Nanobody replacements against the flagellar chaperone FliS

The surface covered by this nanobody is a mostly helical face of FliS, a flagellar secretion chaperone from Oceanospirillum, where nonpolar side chains lie among charged ones. All structures and outcomes here come from computer predictions, not measurements.

The target sequence is MRKALQQYQSVNLESDIESASPYRITQMLLEGCLRFMKQARFAIEKKDFEKKSHFISKSEAIVATLAASLDRDISPELSDNLARLYDFAIDRMISASLNMDIAALDEAIEIMTEIKTGWDAIPSDEIAKASAIRASKNV

The starting binder is QVQLQESGGGLVQAGGSLRLSCAASGSNSIFREEGWYRQAPGKQRELVAVIKILGKEYADSVKGRFTISRDNAKNTVYLQMDSLRPEDTAVYYCNAKDPKGGKKDYWGQGTQVTVSS

Backbone model:
């Protein structure tokens, strides 16, 4: 979906990442978020409070970055919906951390999994179009 | 508890237009997917259009004629149906999927759409 690609065109993780596209940077953020949430889930099962807090904190930071990257002017409908879902995910992660609540964490994992699945499914020609438009703005 | 209420169905001539609405009550609900399904007499219920988190999907038979949209402030999903054909005659059902995985799908009671030739 072209509007989803446009929502994150400004995402940039510079220092240790070579010239990765906004699409690939966003994909890496989603992958990392899910990986950290699953590690937090395992830490909750093992009652490892230190690792649980560590991985939930990293997951929350990624979701906050994704939320801050939203551009409502591109698509108000899509942006508002994503913002609500990110807020929901953050709330569920906080509850999971406070209460060692795997069910709350699984709700957050489900939302982020759905977002990643949709992101991964964007056709390669749409990704190439977005990259070409972005490059042309670098006069 | 979430309840879905469809409206906007009715009788229309072929080539005409209708707009269906699905209002969700239970204001604390967030859905990962919302959409429209239809069931003609003697047929199975089939997908018409769905809003996923990052995109929209349409059945091939309605592409270019139907448009799904959402008003987040009103917690309402719309289906704009243009260039209606007699084969679009069916009961149209609103559906919403809970973000808590497969815990619960919510369905409306349906609204009849009849397209006369």
């Amino acid at each position: 979906m072209r509007k989803a690609l446009q929502q994150y065109q400004s995402v940039n993780l510079e220092s240790d990442i070579e010239s990765a596209s906004p699409y690939r940077i966003t994909q890496m953020l989603l992958e990392g978020c899910l990986r950290f949430m699953k590690q937090a889930r395992f830490a909750i099962e093992k009652k490892d409070f230190e690792k649980k807090s560590h991985f939930i904190s990293k997951s929350e930071a990624i979701v906050a970055t994704l939320a801050a990257s939203l551009d409502r002017d591109i698509s108000p409908e899509l942006s508002d919906n994503l913002a609500r879902l990110y807020d929901f995910a953050i709330d569920r992660m906080i509850s999971a951390s406070l209460n060692m609540d795997i069910a709350a964490l699984d709700e957050a994992i489900e939302i982020m999994t759905e977002i990643k699945t949709g992101w991964d499914a964007i056709p390669s020609d749409e990704i190439a179009k977005a990259s070409a438009i972005r490059a042309s703005k670098n006069v | 508890q979430v309840q879905l209420q469809e409206s906007g169905g009715g009788l229309v001539q072929a080539g005409g237009s209708l707009r269906l609405s699905c209002a969700a009550s239970g204001s604390n609900s967030i859905f990962r997917e919302e959409g429209w399904y239809r069931q003609a007499p003697g047929k199975q219920r089939e997908l018409v259009a769905v809003i996923k988190i990052l995109g929209k999907e349409y059945a091939d038979s309605v592409k270019g004629r139907f448009t799904i949209s959402r008003d987040n402030a009103k917690n309402t999903v719309y289906l704009q149906m243009d260039s209606l054909r007699p084969e679009d005659t069916a009961v149209y059902y609103c559906n919403a999927k809970d973000p808590k995985g497969g815990k619960k799908d919510y369905w409306g009671q349906g609204t009849q759409v009849t397209v006369s030739s």

Residues are numbered sequentially along each chain, without an antibody numbering scheme. The binder's three binding loops are CDR1, CDR2 and CDR3. Every replacement is in the binder, and each variant is compared with the parent, meaning the best design so far.

1. Ser29, in CDR1, only grazes the target's Arg84. After changing serine 29 to threonine, how does predicted binding compare with the parent's? It is comparable, so the parent stays. Thr29 forms a backbone hydrogen bond to Arg84, but neither this bond nor the extra methyl group brings a clear advantage.

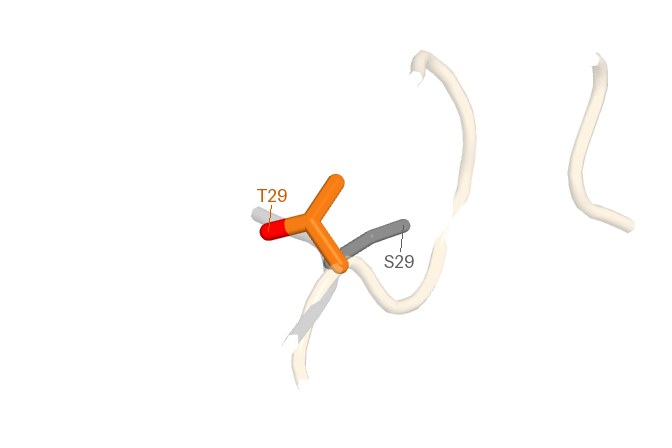
Serine 29 to threonine is shown with the old side chain gray and the new one orange; target residues, blue in these close-ups, are too distant to be drawn here. These views use one predicted model apiece and draw its polar contacts as dashes; only those that persist from model to model count as bonds in the text.

2. Neither Glu33 in CDR1 nor Gly55 in CDR2 keeps a hold on the target. Do glutamate 33 to arginine and glycine 55 to asparagine together raise, lower or preserve predicted binding? They raise it, and both pass into the new parent. Arg33 makes no lasting contact, while Asn55 brushes the target's Met1, Gly118 and Ala121. Elsewhere, the binder's Phe31 gains a backbone hydrogen bond to Asn81 and its Lys97 a salt bridge to Glu110, though Pro99 leaves Phe88. A more positive binder may suit the target's glutamates, but neither replacement can be credited separately.

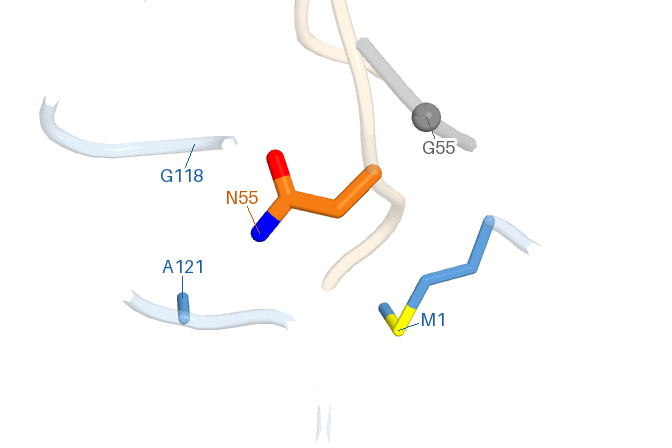
Glycine 55 to asparagine is shown beside the target's Met1, Gly118 and Ala121.

3. Lys103, in CDR3, has no persistent contact with the target in this parent. Is the target predicted to be bound less tightly after lysine 103 to isoleucine? Yes, less tightly, and the lysine stays. Ile103 also lacks a partner. The binder's Arg32 and Lys100 gain contact with Glu114 and Glu107 respectively, but the new bonds from Phe31 and Lys97 disappear. The effect seems indirect, perhaps through loop shape or the loss of positive charge.

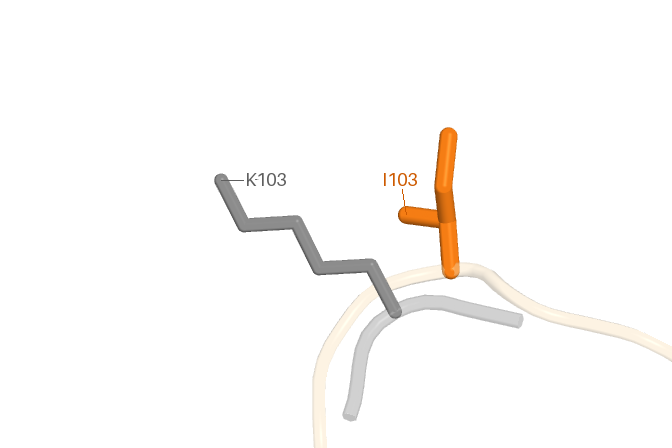
Lysine 103 to isoleucine is shown with no target residue near enough to draw.

4. In CDR1, Ile30 rests against the target's Arg84 and Leu85, while Arg32 lies against Leu85 and Ile111 and forms salt bridges with Glu110 and Glu114. How would you characterise the predicted effect of isoleucine 30 to valine with arginine 32 to phenylalanine? It is favourable, and this variant becomes the parent. Val30 meets the target's Phe88, and Phe32 lies against Ile111 and Glu114. The binder's Pro99 regains Phe88, while its Lys97 loses the salt bridge to Glu110. Better nonpolar packing plausibly outweighs the lost salt bridges, although the gain belongs to the pair of replacements.

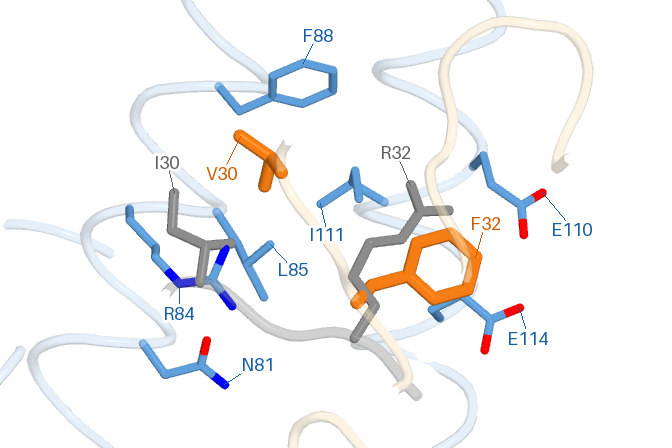
Arginine 32 to phenylalanine and isoleucine 30 to valine are shown among the target's Arg84, Leu85, Phe88, Glu110, Ile111 and Glu114.

5. The binder's Phe32 now covers the target's Ile111 and Glu114. How does phenylalanine 32 to asparagine affect the computed favourability of binding? It goes down, so Phe32 remains. Asn32 reaches the same residues and adds a hydrogen bond to Glu114, while the binder's Pro99 loses contact with Glu110. A small polar amide probably covers Ile111 less well than an aromatic ring, and the hydrogen bond does not appear to compensate.

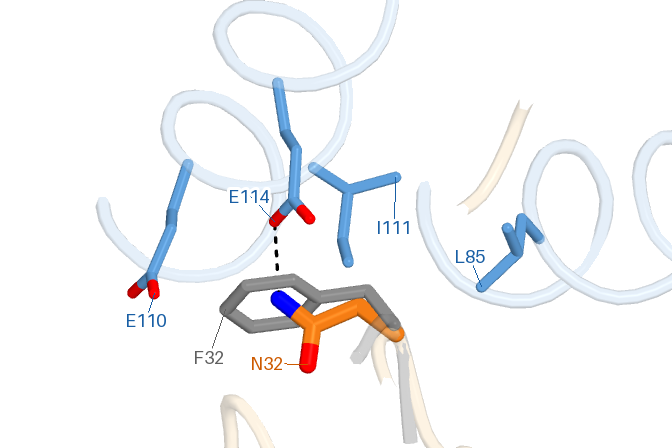
Phenylalanine 32 to asparagine is shown near the target's Leu85, Glu110, Ile111 and Glu114.

6. Val30 touches the target's Phe88, and Phe32 its Ile111 and Glu114. What is the predicted effect on binding of valine 30 to alanine with phenylalanine 32 to glutamate? It is strongly negative, and neither is kept. Ala30 sits against Arg84 and Leu85 instead of Phe88. Glu32 still reaches Ile111, but brings its negative charge close to the target's Glu110 and Glu114. Repulsion and reduced nonpolar packing are both plausible causes, and this variant cannot separate them.

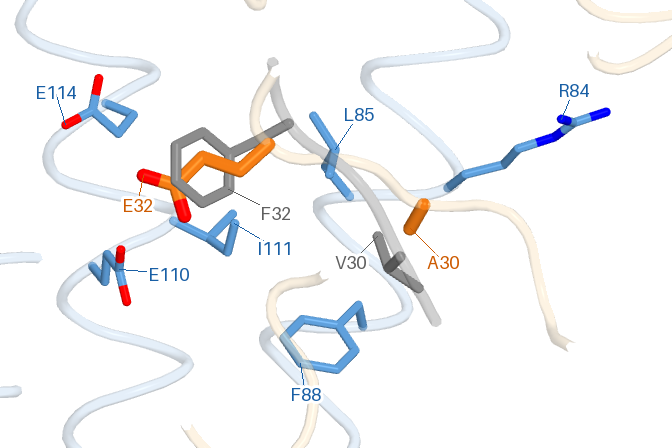
Phenylalanine 32 to glutamate and valine 30 to alanine are shown with the target's Arg84, Leu85, Phe88, Glu110, Ile111 and Glu114.

7. Pro99, in CDR3, nestles against the target's Phe88, Glu107, Glu110 and Ile111. Following proline 99 to alanine, how does modelled binding compare with the parent's? It is about the same, and the parent is unchanged. Ala99 keeps Phe88 and Ile111 while giving up the glutamates, and the binder's Phe32 picks up Leu85. This suggests that a small nonpolar side chain is enough here and that the proline ring is dispensable.

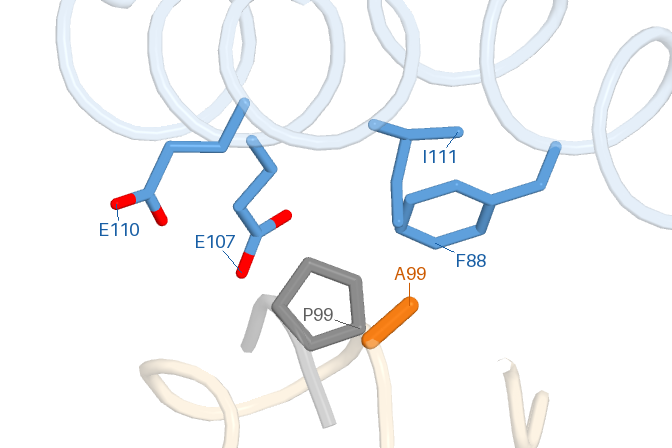
Proline 99 to alanine is shown against the target's Phe88, Glu107, Glu110 and Ile111.

8. Next to Pro99 and its patch around Phe88 and Ile111, the binder's Lys100 leans on the target's Glu107. Does combining proline 99 to alanine with lysine 100 to glycine raise, lower or preserve predicted binding? It lowers it, so the parent stands. Ala99 again holds Phe88 and Ile111, but Gly100 only skims Phe88 and Glu107. The binder's Gly101 gains a backbone hydrogen bond to Glu107, while its Lys103 loses a salt bridge to Glu110. Since Ala99 alone is tolerated, suspicion falls on Gly100, which removes a positive charge and may loosen the loop, especially without the proline.

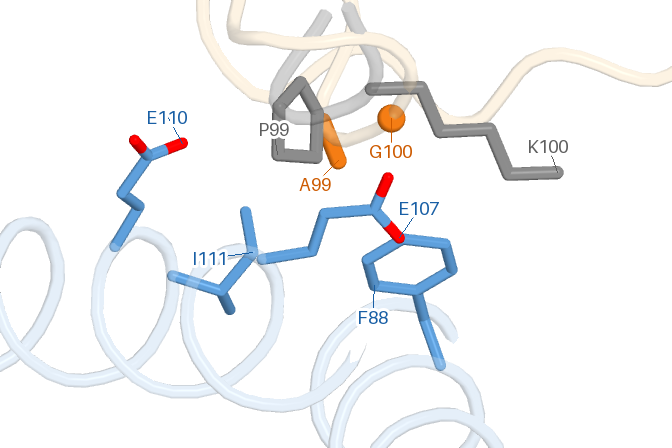
Proline 99 to alanine and lysine 100 to glycine are shown by the target's Phe88, Glu107, Glu110 and Ile111.

9. The parent still has Phe32 against the target's Ile111 and Glu114. Is binding expected to be less tight after phenylalanine 32 to glutamate alone? Yes, far less tight, and the variant is dropped. Glu32 loses Ile111 and crowds the like charges of Glu110 and Glu114. This replacement therefore suffices for a large predicted loss without Ala30, probably because it both uncovers nonpolar surface and introduces repulsion.

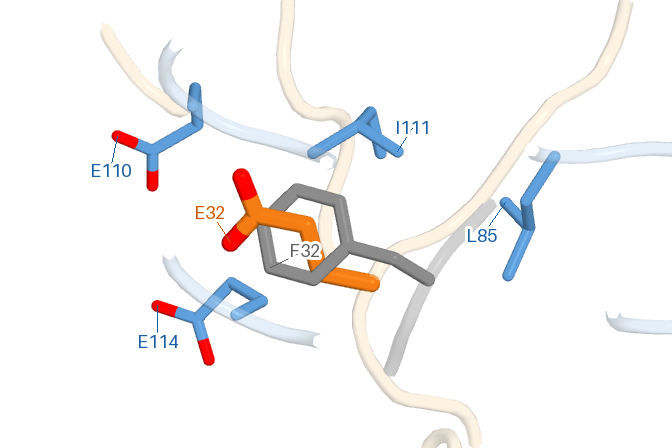
Phenylalanine 32 to glutamate is shown facing the target's Leu85, Glu110, Ile111 and Glu114.

10. Leu54, in CDR2, fits against the target's Leu82, Gly118 and Trp119. How would you describe the predicted effect of leucine 54 to alanine on binding? It is very unfavourable, so Leu54 stays. Ala54 makes only glancing contact with the target's Met1, Ala4 and Leu78, although the binder's Ile53 now reaches Leu82. Having no side chain, Gly118 likely leaves a hollow beside Trp119 that leucine can fill and alanine cannot.

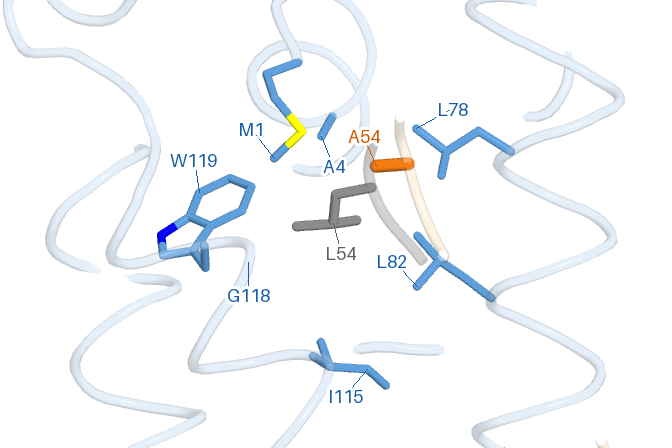
Leucine 54 to alanine is shown amid the target's Met1, Ala4, Leu78, Leu82, Ile115, Gly118 and Trp119.

11. In the current parent, Lys103 lies along the target's Glu110 and forms a salt bridge with it. What does lysine 103 to leucine do to the computed favourability of binding? It reduces it, and Lys103 is retained. Leu103 still touches Glu110 but cannot pair with its charge. Isoleucine also fared worse in variant 3, where the lysine had no salt bridge, so the benefit may include a broader attraction to this acidic part of the target.

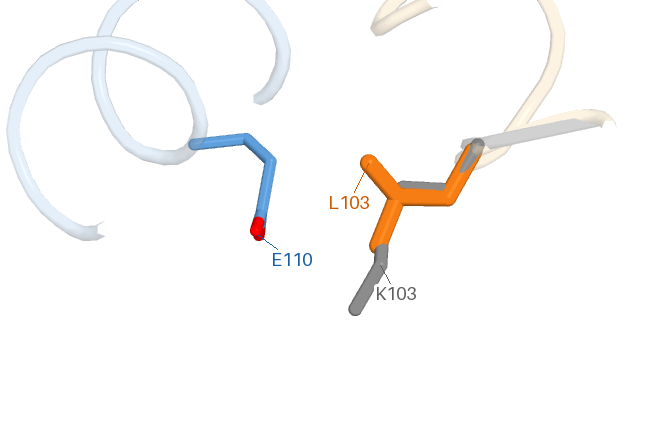
Lysine 103 to leucine is shown next to the target's Glu110.

12. Phe32 contacts the target's Ile111 and Glu114, and Ile53 in CDR2 contacts its Leu85, Glu114 and Ile115. What is the predicted effect on binding of phenylalanine 32 to serine with isoleucine 53 to valine? Negative. The parent keeps both residues. Val53 preserves the isoleucine's partners, but Ser32 reaches only Glu114. The binder's Lys103 leaves Glu110, while its Lys97 gains a salt bridge to Glu114. Uncovering Ile111 fits the other results at position 32, though the shorter valine may contribute too.

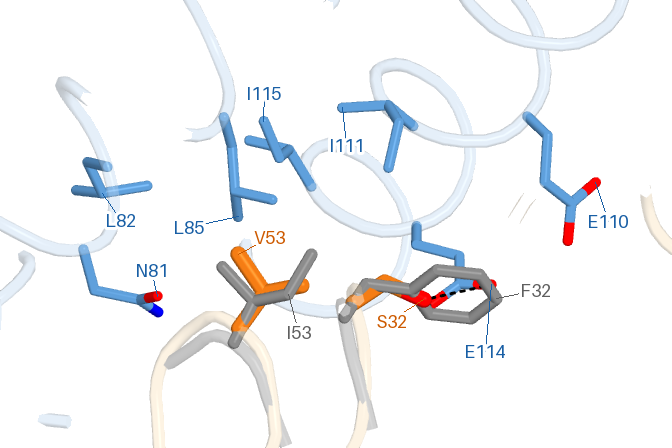
Isoleucine 53 to valine and phenylalanine 32 to serine are shown with target residues including Leu85, Ile111, Glu114 and Ile115.

13. Lys56 in CDR2 just brushes the target's Glu77, and Lys100 in CDR3 rests on its Glu107. After lysine 56 to tyrosine and lysine 100 to aspartate, how does predicted binding compare with the parent's? It is much worse, and neither is carried forward. Tyr56 remains in faint contact with Glu77, whereas Asp100 puts a negative charge beside Glu107. That repulsion is a likely cause, but the loss of Lys56 near an acidic residue could also matter.

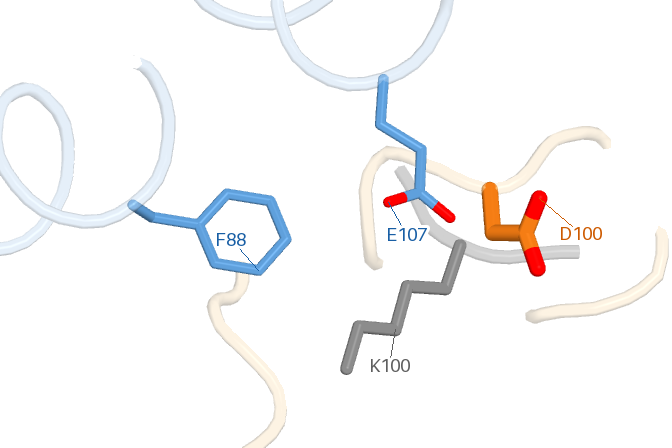
Lysine 100 to aspartate is shown near the target's Phe88 and Glu107.

14. Gly101, in CDR3, makes no lasting contact with the target. Does glycine 101 to aspartate raise, lower or preserve predicted binding? It raises it greatly, and this variant becomes the parent. Asp101 has no consistent target partner either, but in CDR1, Ser29 gains contact with the target's Phe88 and Val30 with its Ile111. The residue's own contacts do not explain the gain. Replacing a flexible glycine may steady CDR3 and help the binder settle onto the nonpolar patch.

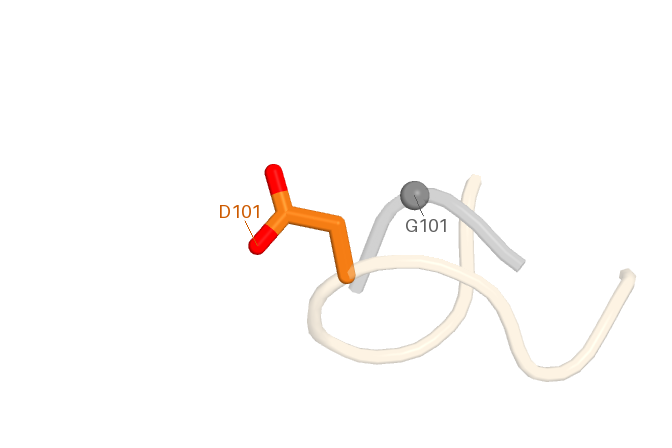
Glycine 101 to aspartate is shown with the old binder laid onto the new pose and no target residue close enough to draw.

15. Ser29 now touches the target's Phe88, while Lys97 in CDR3 has no regular partner on the target. Is the target predicted to be held less tightly after serine 29 to alanine with lysine 97 to arginine? Yes, much less tightly, so the parent stays. Neither new residue maintains contact with the target. The binder's Val30 loses Leu85 and Ile111, and its Glu34 loses a salt bridge to Arg84. CDR1 appears to be less well seated, but either replacement could be responsible.

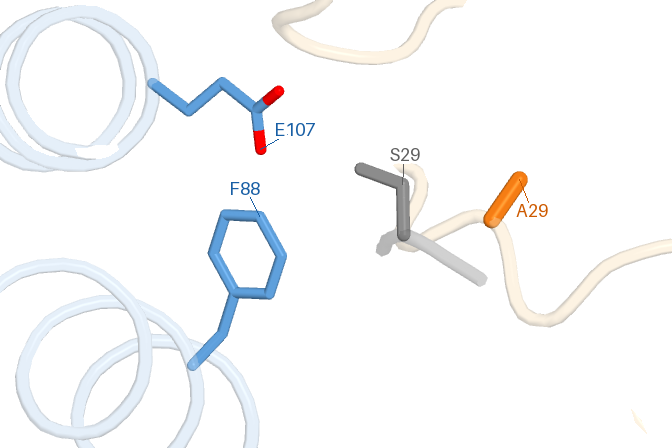
Serine 29 to alanine is shown with the target's Phe88 and Glu107.

16. Ile53 lies against the target's Leu85, Glu114 and Ile115 and makes a backbone hydrogen bond to Asn81. How would you characterise the predicted effect of isoleucine 53 to leucine? It is strongly unfavourable, and Ile53 is kept. Leu53 touches the same side chains but lacks the hydrogen bond, and the binder's Ser29 and Val30 lose Phe88 and Ile111 respectively. Leucine is the same size as isoleucine but branches farther from the backbone, so the site seems sensitive to shape, with a misfit that spreads to CDR1.

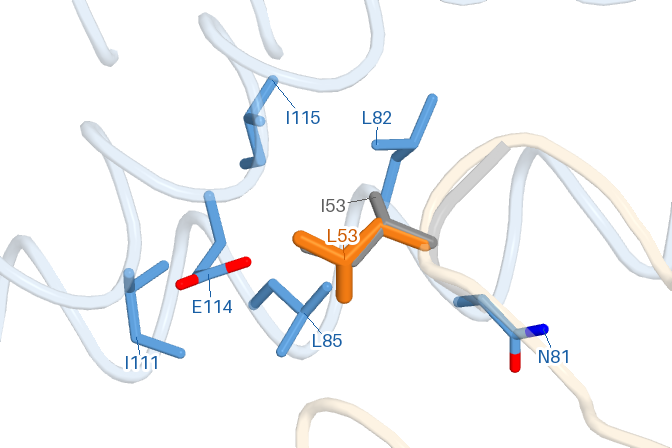
Isoleucine 53 to leucine is shown among the target's Asn81, Leu82, Leu85, Ile111, Glu114 and Ile115.

17. Gly102 in CDR3 has no stable target contact, while Lys103 lies along the target's Glu110 and forms salt bridges with Glu110 and Glu114. How do glycine 102 to threonine and lysine 103 to isoleucine affect the computed favourability of binding? It falls, and the parent is retained. The binder shifts on the target: Thr102 meets Glu107, and Ile103 lies against Phe88, Glu107, Glu110 and Ile111, with a backbone hydrogen bond to Glu107. The binder's Arg33 and Lys52 gain salt bridges to Glu114, but Ser29 and Val30 lose Phe88, and Val30 also loses Leu85. The new contacts apparently do not repay the loss of the lysine and of CDR1 packing, though the share of each replacement is unknown.

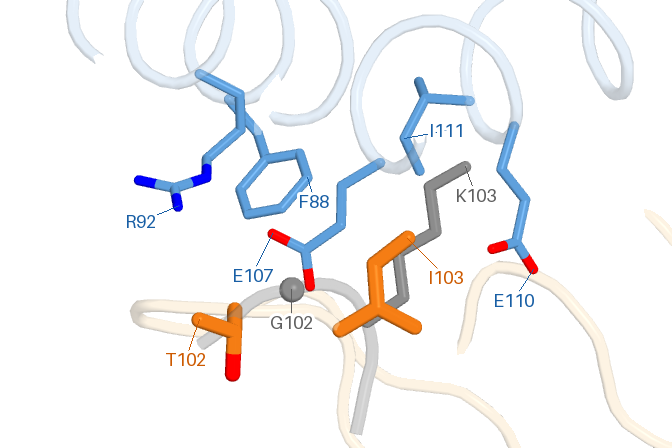
Lysine 103 to isoleucine and glycine 102 to threonine are shown by the target's Phe88, Arg92, Glu107, Glu110 and Ile111, with the old binder laid onto the new pose.

The best design overall is variant 14, which carries isoleucine 30 to valine, arginine 32 to phenylalanine, glutamate 33 to arginine, glycine 55 to asparagine and glycine 101 to aspartate. It is predicted to bind far better than the starting binder, and its interface is modelled with confidence.

Its sequence is QVQLQESGGGLVQAGGSLRLSCAASGSNSVFFREGWYRQAPGKQRELVAVIKILNKEYADSVKGRFTISRDNAKNTVYLQMDSLRPEDTAVYYCNAKDPKDGKKDYWGQGTQVTVSS

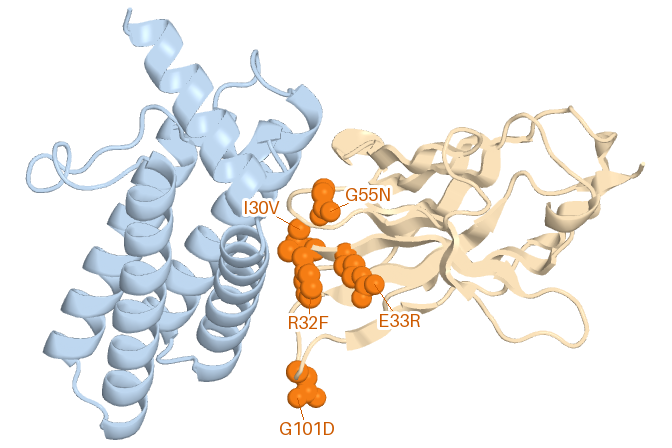
The whole final complex is shown with the target pale blue, the binder pale orange and the side chains that differ from the start as orange spheres.

On this target, the predictions favour well-fitted nonpolar side chains at the centre of the interface. The binder's Val30 and Phe32 cover the patch formed by the target's Leu85, Phe88 and Ile111, helped by Ser29 and by proline or alanine at position 99. In CDR2, position 53 prefers isoleucine to leucine against Leu85 and Ile115, and position 54 needs the reach of leucine toward Leu82, Gly118 and Trp119.

Around that centre, the predictions favour complementary charge: the binder's Lys100 and Lys103 face the target's Glu107, Glu110 and Glu114. The best design also pairs its Lys56 with Glu77 and its Glu34 with Arg84, though neither is tested alone. Aspartate is favoured over glycine at position 101, where it stays clear of the target. The choices to avoid are acidic residues facing the target's glutamates, at position 32 and probably 100, small polar residues at 32, alanine at 54, nonpolar replacements for Lys103, and changes that pull CDR1 off the nonpolar patch.